Q: What is the target, and where does the binder sit?

A: It is a sequence from a Novosphingobium signal transduction histidine kinase annotated for nitrogen fixation and metabolism regulation. The binder, an antibody Fv, sits on a helical surface of mixed charged, polar and hydrophobic side chains. Every structure and every effect on binding here comes from computation, with nothing measured experimentally.

Q: The target sequence is: MLPRELLHELKQPLNVIRLATDNIRVRILPLLESGEAGYLEAKLDRIERQIHRAARLWDNGGDSAEPVAPDGHKPL

The starting Fv is: VH: EVQLVQSGAEVKKPGESLKISCKGSGYDFTNYAIHWVRQAPGQRLEWMGSIHISIRIPAYNQKFKDRFVFSLDTSVSTAYLQISSLKAEDTAVYYCARNDLGYMGYWGQGTTVTVSS VL: DIQMTQSPSSVSASVGDRVTITCSASQGIGDRLNWYQQKPGKAPKLLIYHADFLQSGVPSRFSGSGSGTDFTLTISSLQPEDFATYYCQYQSVLSVTFGGGTKLEIK

Structure prediction before any mutation:
């Protein structure tokens, strides 16, 4: 079992991952044709949701219940 | 504990310049972007822009692209806002805030800037 | 640019009341909507992130709902310390827009 302080420190890697996906949105999506851009954007949105889900689990002390996505889509 | 500490209040005349500092502590400064937010007296919060430290992508609100410059000194974990050619309408409280996962989780205390002749 | 319309601009209510504040985006923004509380002379404080997730340390009487274009902040039982101005905020990687604010006054 990890100390609570260490669990809070683990959120920093999630923010680093989010920054990387943000960079991809800004730098790569504008270079793609619309079909490819739509596909990549959908994947980046899914990654973003998983990052948020992981951070939420740490805020709630590790409750592993599977949430319904806010927009009604289920994560896969 | 995560803290953002800003430099003190400024009283300036039109045409002068200033530089506001925002020092982060209690976290790895290079893992988070910093936002700048302005609030004129009695007005709403107004986003000025952000700077991403690790990917070096500044984003300016177009309203603030001219006289406002964001910069960093990572060796002292500090972000800076420089305002040149100050105008009376620049009178406001200026906040820095840390970007978390798409929200501003931690805010500086604000820097009050008064520009008057 | 995405515009955020927040209503009402002010509300006066009594301790124990249920208070609802709404925020509308000019186009769909998914769940990229946050809520902040600001007391006079203080920096804003995050209440709700990603439309409906409560920030740690925020009382459970605060809740958020909505997605797409229409969002709601609810205080289920107003307390004296809830006297403040409330802001909604859209945030993407390149663009941030705050609503006009709602001033909540206690009768």
């Amino acid at each position: 079992m990890l100390p609570r302080e260490l669990l809070h420190e683990l959120k920093q890697p999630l923010n680093v991952i989010r920054l990387a996906t943000d960079n991809i949105r800004v730098r790569i999506l504008p270079l793609l044709e619309s079909g490819e851009a739509g596909y990549l954007e959908a994947k980046l949105d899914r990654i973003e949701r998983q990052i948020h889900r992981a951070a939420r689990l740490w805020d709630n002390g590790g409750d592993s219940a599977e949430p319904v996505a806010p927009d009604g889509h289920k994560p896969l | 504990e995560v803290q953002l500490v800003q430099s003190g209040a400024e009283v300036k005349k039109p045409g002068e310049s200033l530089k506001i500092s925002c020092k982060g502590s209690g976290y790895d400064f290079t893992n988070y972007a910093i936002h700048w937010v302005r609030q004129a007296p009695g007005q709403r919060l107004e986003w000025m822009g952000s700077i991403h430290i690790s990917i070096r992508i500044p984003a300016y609100n177009q309203k603030f692209k001219d006289r406002f410059v964001f910069s960093l000194d990572t060796s002292v974990s500090t972000a800076y806002l420089q305002i040149s050619s100050l105008k009376a309408e620049d009178t406001a409280v200026y906040y820095c805030a840390r970007n978390d996962l798409g929200y501003m989780g931690y805010w500086g205390q604000g820097t009050t800037v008064t520009v008057s002749s | 640019d995405i515009q955020m319309t927040q209503s009402p601009s002010s509300v006066s209510a009594s301790v124990g009341d249920r208070v609802t504040i709404t925020c509308s985006a000019s186009q769909g923004i998914g769940d990229r909507l946050n809520w902040y509380q600001q007391k006079p002379g203080k920096a804003p404080k995050l209440l709700i992130y990603h439309a409906d997730f409560l920030q740690s340390g925020v009382p459970s009487r605060f809740s958020g709902s909505g997605s797409g274009t229409d969002f709601t902040l609810t205080i289920s039982s107003l307390q004296p310390e809830d006297f403040a101005t409330y802001y909604c905020q859209y945030q993407s990687v390149l663009s941030v827009t705050f609503g006009g604010g709602t001033k909540l006054e206690i009768k």

How does that Fv make contact?

A: Numbering runs sequentially along each chain. HC and LC mark the antibody's heavy and light chains, and unprefixed residues are the target's. HC CDR1 meets Gln12 and Asn15, HC CDR2 meets Leu19, Asn23 and Arg27, and HC CDR3 lies against Asn15, Arg18 and Ile51. The light chain covers Asp22, Val26 and the stretch from Glu48 to Asp59.

Q: What happens with HC p.Tyr32Val + HC p.Leu101Phe + LC p.Arg32Ile?

A: Predicted binding is sharply reduced, and the starting design remains the current lead. Originally, HC Tyr32 rests on Gln12 and Asn15, HC Leu101 on Asn15, Arg18 and Ile51, and LC Arg32 forms a salt bridge with Glu48. The candidate has no reliable placement on the target, so its contacts cannot be read, and no single mutation can be blamed.

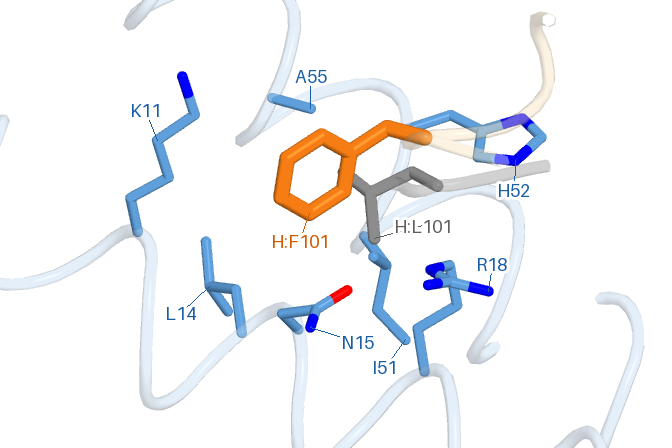
HC p.Leu101Phe is shown near Asn15, Arg18 and Ile51, with the old side chain gray, the new one orange and target residues blue. The close-ups each come from a single predicted structure, whose polar contacts are dashed; only those that persist from model to model count as bonds in the text.

Q: How does HC p.Asp100Phe fare?

A: Predicted affinity rises, making this the current lead. In CDR3, HC Asp100 only grazes Asn15, whereas the phenylalanine packs against both Lys11 and Asn15. A ring can lie along lysine's hydrocarbon stem, which may be worth more here than a negative charge. The pose also shifts, adding hydrogen bonds from HC Tyr32 to Gln12 and from LC Asp31 to His52.

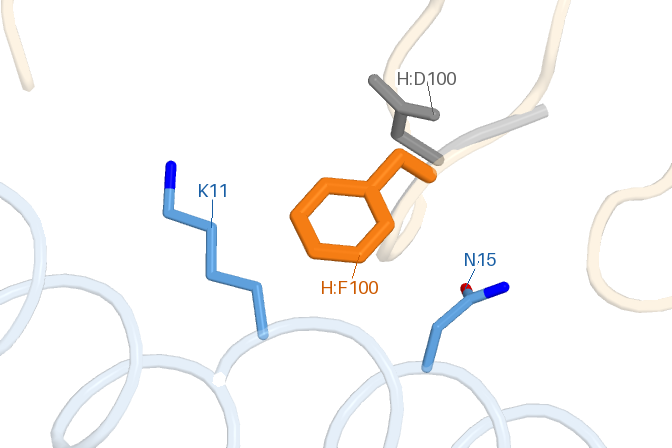
HC p.Asp100Phe is shown with Lys11 and Asn15.

Q: What about LC p.Asp31Phe?

A: It is predicted to weaken binding greatly and is dropped. LC Asp31, in CDR1, hydrogen-bonds to His52, though it sits near the like-charged Glu48. The phenylalanine leans on Arg49 instead, and the Fv moves. LC Arg32 loses its salt bridges with Asp45 and Glu48, and framework residue LC Tyr49 loses its hydrogen bond to Asp59. Disruption of this polar network probably outweighs the new packing.

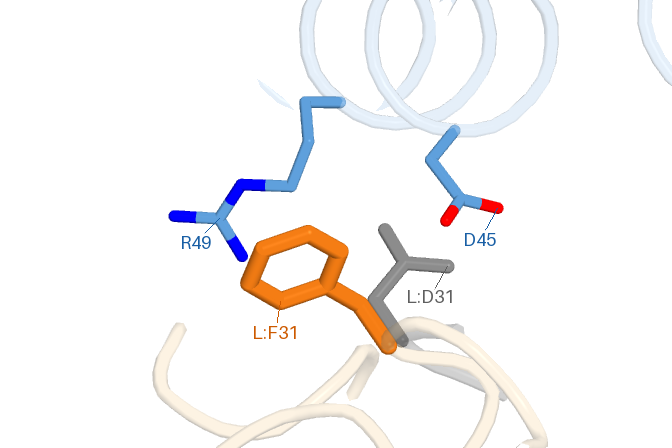
LC p.Asp31Phe is shown with Asp45 and Arg49, the old binder laid onto the new pose.

Q: And HC p.His52Tyr + LC p.Asp31Phe?

A: Predicted affinity falls steeply, so neither is kept. In CDR2, HC Tyr52 reaches Asp22 and Val26, where the histidine touches Leu19, and HC Ser54 gains a hydrogen bond to Asn23. LC Phe31 packs against Glu48, Arg49 and His52 but cannot replace the aspartate's hydrogen bond. Given its result alone, the phenylalanine is the likelier cause.

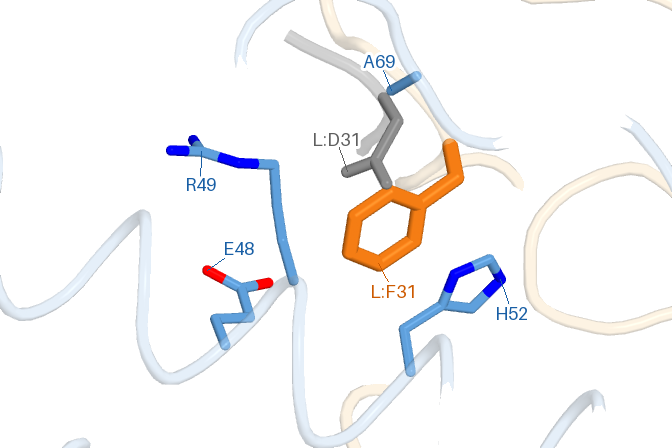
LC p.Asp31Phe is shown with Glu48, Arg49 and His52.

Q: What does HC p.Asn31Asp + HC p.Ile55Val + LC p.Phe53Ile do?

A: This candidate is predicted to bind far more weakly and is set aside. HC Asp31 retains the backbone hydrogen bond to Asn15, LC Ile53 still lies on Arg56, and HC Val55 packs against Asn23 and Arg27, where isoleucine only brushes Asn23. LC His50 loses a hydrogen bond to His52, but the contacts hardly explain so large a drop.

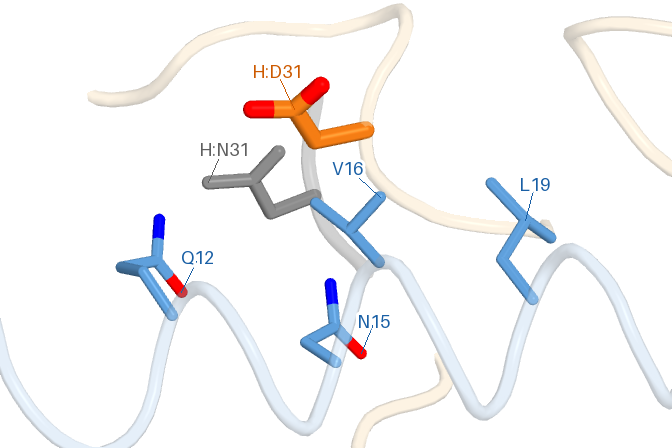
HC p.Asn31Asp is shown with Gln12, Asn15, Val16 and Leu19.

Q: How about HC p.Ile55Pro + LC p.Phe53Ser + LC p.Val93Gly?

A: Predicted binding is essentially unchanged, and the current lead stays. HC Pro55 gains packing on Asn23 and Arg27. The smaller LC Ser53 nearly lets go of Arg56, and LC Gly93 gives up most of valine's contact with Asp22, Arg25 and Val26. The pose shifts and trades several hydrogen bonds, so gains and losses may cancel.

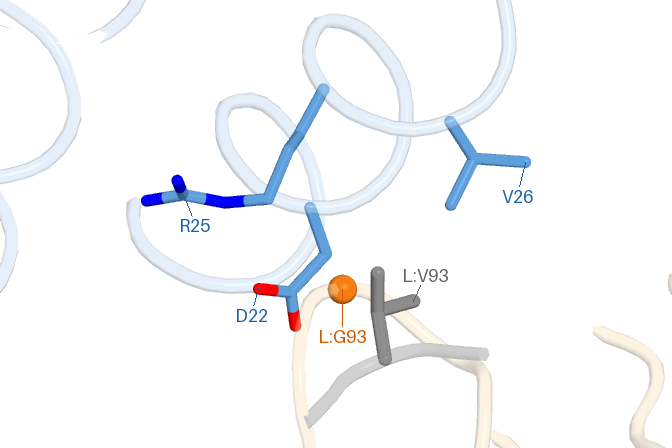
LC p.Val93Gly is shown with Asp22, Arg25 and Val26.

Q: What comes of HC p.His52Tyr + HC p.Asn99Gln + LC p.Phe53Ile?

A: Predicted binding is improved, and all three join the current lead. HC Tyr52 keeps the histidine's contact with Leu19 and extends to Asp22 and Val26. HC Asn99 has no consistent partner, but glutamine, one methylene longer, hydrogen-bonds to Asp22. LC Ile53 adds Asp59 to the existing contact with Arg56. Nearby, HC Ser54 bonds to Asn23 and HC Ile55 settles against Asn23 and Val26. Fuller coverage of this helix plausibly helps, though the credit cannot be divided.

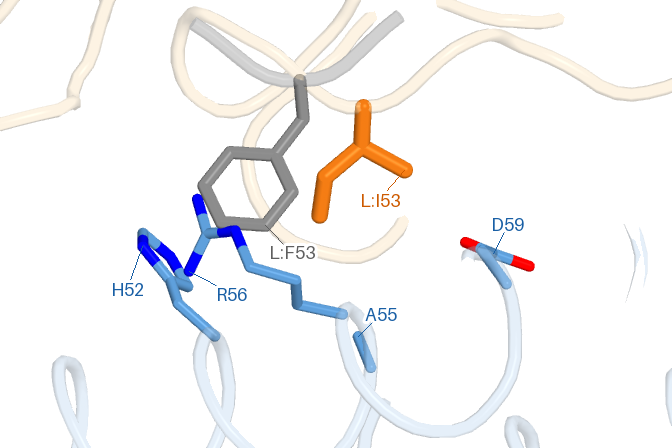
LC p.Phe53Ile is shown with His52, Ala55, Arg56 and Asp59.

Q: What is the effect of HC p.Tyr32Gln + HC p.Gln99Tyr + HC p.Phe100Ser?

A: A large fall in predicted affinity rules this candidate out. HC Gln32 lacks the tyrosine's hydrogen bond to Gln12. HC Tyr99 keeps a bond to Asp22 and adds one to Arg18. HC Ser100 bonds to Asn15 but surrenders the ring's packing on Lys11, Gln12 and Asn15. As the pose shifts, HC Leu101 loses Leu14 too. The new hydrogen bonds apparently cannot make up for these losses.

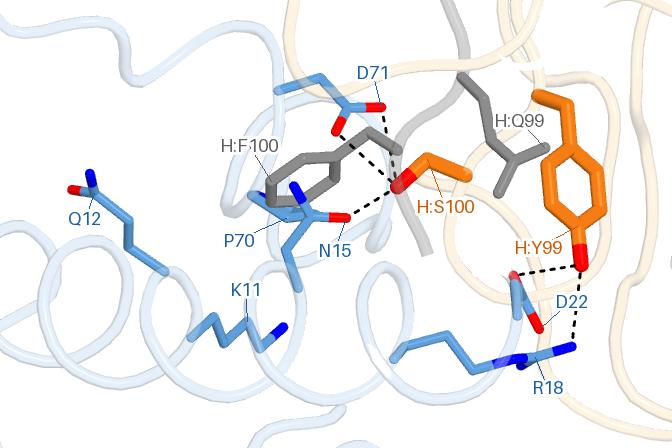
HC p.Phe100Ser + HC p.Gln99Tyr are shown with Lys11, Gln12, Asn15, Arg18 and Asp22.

Q: And LC p.Leu54Pro?

A: Predicted binding stays about level, so it is not adopted. LC Leu54, in CDR2, has no lasting target contact. Proline touches Ser64, which seems too peripheral to matter.

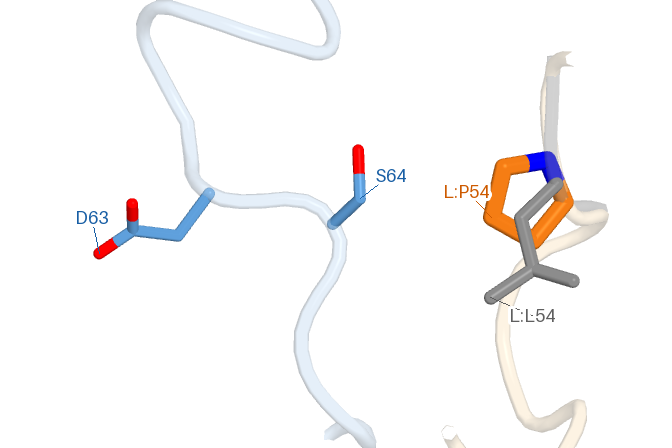
LC p.Leu54Pro is shown with Asp63 and Ser64.

Q: How does HC p.Tyr52Arg + HC p.Phe100Tyr + LC p.Leu54Glu compare?

A: The combination is predicted to weaken binding substantially, and the current lead stands. HC Arg52 forms a salt bridge with Asp22 in place of tyrosine's broad packing. The pose moves, HC Ser54 loses Asn23, and HC Ile55 and HC Ile57 leave Val26. HC Tyr100 still packs on Lys11 and Asn15 and bonds to the Lys11 backbone, while LC Glu54 finds no regular partner. The loosened HC CDR2 is a plausible cause, but no mutation is isolated.

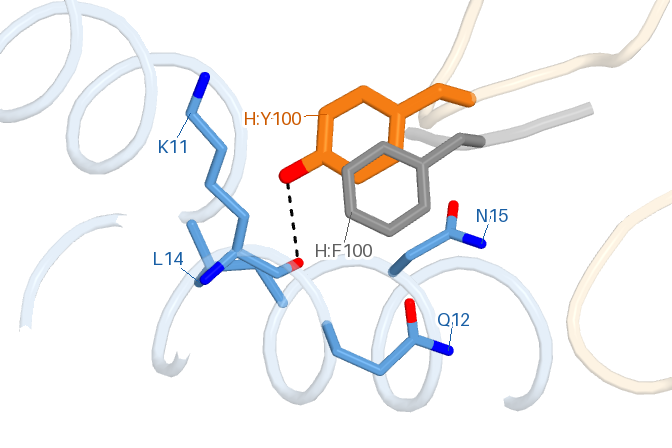
HC p.Phe100Tyr is shown with Lys11, Gln12, Leu14 and Asn15.

Q: What happens with HC p.Leu101Pro?

A: Predicted binding is severely reduced, so leucine stays. HC Leu101 packs against Lys11, Leu14 and Asn15 and makes backbone hydrogen bonds with Asn15 and Arg18. Proline has no backbone NH and restricts loop shape, either of which could spoil that fit. With no dependable pose for the candidate, this remains an inference.

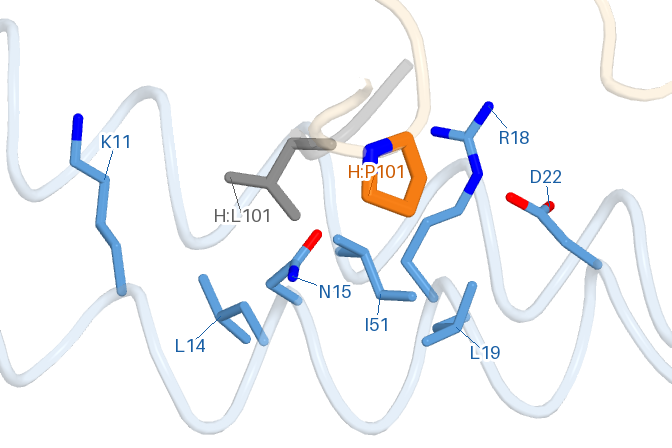
HC p.Leu101Pro, laid onto the earlier design's pose, is shown with Lys11, Leu14, Asn15 and Arg18.

Q: What about HC p.Tyr32Phe + HC p.Tyr52Gln?

A: Predicted affinity scarcely moves, and neither is carried forward. Without the hydroxyl, HC Phe32 loses the hydrogen bond to Gln12. HC Gln52 only skims Leu19, Asp22 and Asn23, giving up the tyrosine's packing, while LC Asp52 gains contact with Arg56. Neither tyrosine appears indispensable in this setting.

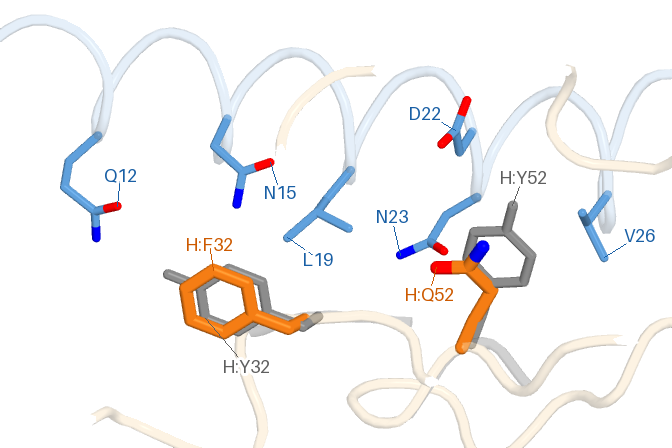
HC p.Tyr52Gln + HC p.Tyr32Phe are shown with Gln12, Asn15, Leu19, Asp22, Asn23 and Val26.

Q: And HC p.Phe100Pro?

A: The candidate is predicted to bind much more weakly and is discarded. It removes the ring that covers Lys11, Gln12 and Asn15, and no trustworthy pose emerges. Lost packing, a distorted CDR3 backbone or both could be responsible.

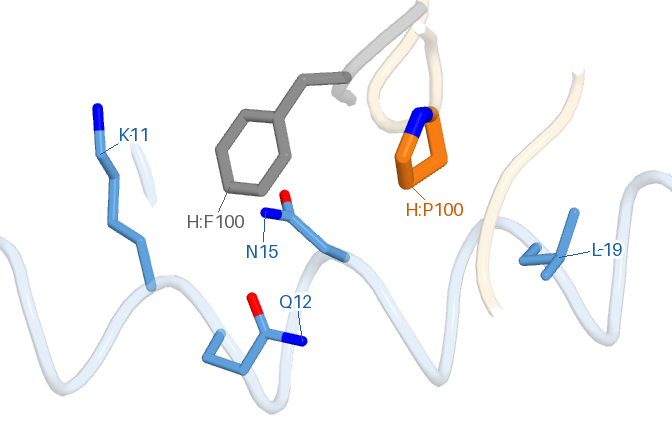
HC p.Phe100Pro is shown with Lys11, Gln12, Asn15 and Leu19.

Q: What does LC p.Ile53Val do?

A: Predicted binding is effectively unchanged, and isoleucine is retained. Valine is also beta-branched and packs against the same Arg56 and Asp59, so the extra carbon seems to contribute little.

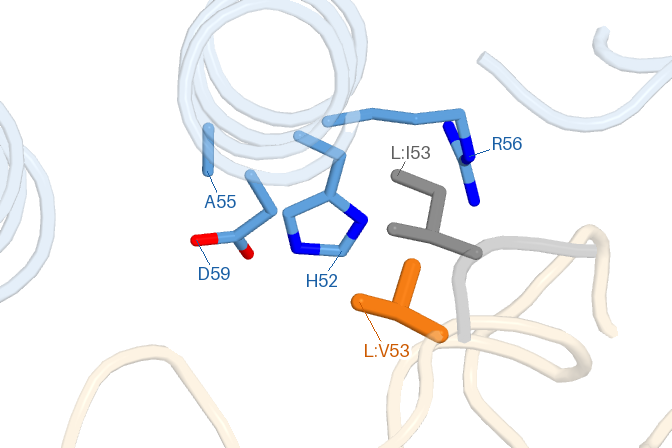
LC p.Ile53Val is shown with His52, Ala55, Arg56 and Asp59.

Q: How does HC p.Asn31Asp + LC p.Leu94Phe fare?

A: The pair is predicted to strengthen binding, giving a new current lead. In CDR3, LC Leu94 hardly reaches Val26, while the larger phenylalanine packs against Arg25 and Val26. HC position 31 makes only glancing contact before and after, and LC Asp52 gains packing on Arg56. The ring is the more evident explanation, though neither mutation is seen alone.

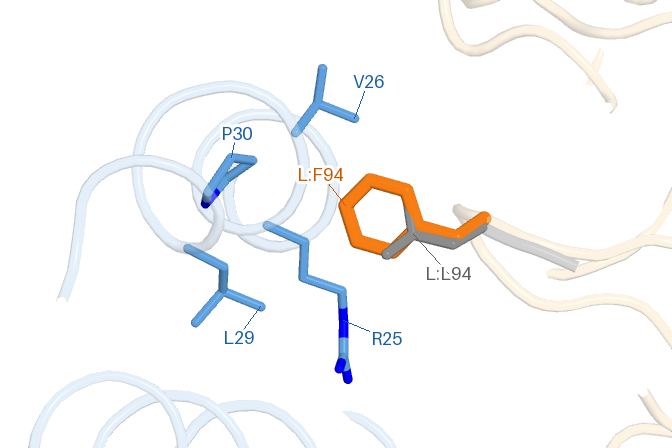
LC p.Leu94Phe is shown with Arg25, Val26, Leu29 and Pro30.

Q: What about LC p.Ser56Trp?

A: Predicted affinity holds roughly steady, so it is left out. LC Ser56, in CDR2, just brushes Arg4. In a shifted pose, tryptophan packs against Pro67, Val68, Ala69, Pro70 and Pro75. This proline-rich tail may be too mobile for that contact to pay.

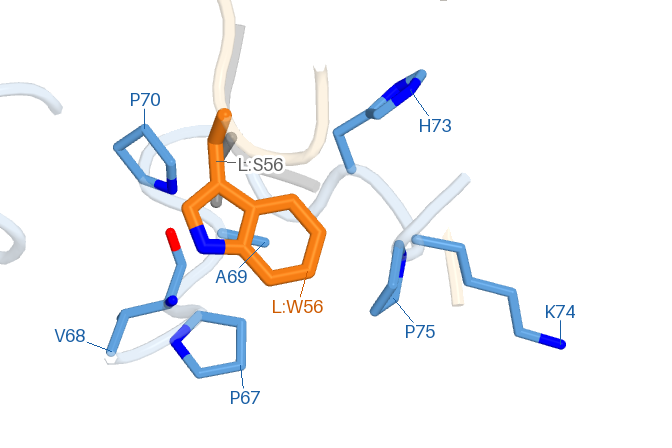
LC p.Ser56Trp is shown with Pro67, Val68, Ala69, Pro70 and Pro75.

Q: Which design is best overall?

A: It is the one carrying HC p.Asn31Asp + HC p.His52Tyr + HC p.Asn99Gln + HC p.Asp100Phe + LC p.Phe53Ile + LC p.Leu94Phe. Its predicted binding is greatly improved over the start, and its interface is modelled with confidence.

Its sequence is: VH: EVQLVQSGAEVKKPGESLKISCKGSGYDFTDYAIHWVRQAPGQRLEWMGSIYISIRIPAYNQKFKDRFVFSLDTSVSTAYLQISSLKAEDTAVYYCARQFLGYMGYWGQGTTVTVSS VL: DIQMTQSPSSVSASVGDRVTITCSASQGIGDRLNWYQQKPGKAPKLLIYHADILQSGVPSRFSGSGSGTDFTLTISSLQPEDFATYYCQYQSVFSVTFGGGTKLEIK

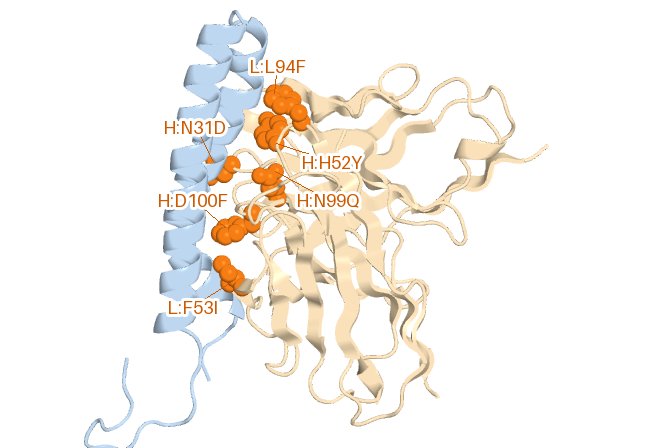
The whole final complex is shown with the target pale blue, the binder pale orange and side chains that differ from the start as orange spheres.

Q: What does this target want from a binder?

A: The predictions favor close packing along the helix from Lys11 to Arg27. The clearest case is phenylalanine at HC 100, over Lys11, Gln12 and Asn15, with leucine at HC 101 beside Leu14. Around Asp22 and Val26, they favor a hydrogen-bonding glutamine at HC 99, phenylalanine at LC 94 and tyrosine at HC 52, although each arrives with other mutations and the tyrosine appears replaceable.

From Asp45 to Asp59, they favor mostly polar partners: LC Asp31 for His52 and Arg56, LC Arg32 for Asp45 and Glu48, LC Tyr49 for Asp59, LC His50 for His52, and LC Asp52 for Arg56. Isoleucine and valine serve about equally at LC 53.

They argue against proline at HC 100 or 101, phenylalanine at LC 31 and, less certainly, trading packing for a lone hydrogen bond or salt bridge. Extra contact with the target's tail brings no predicted gain.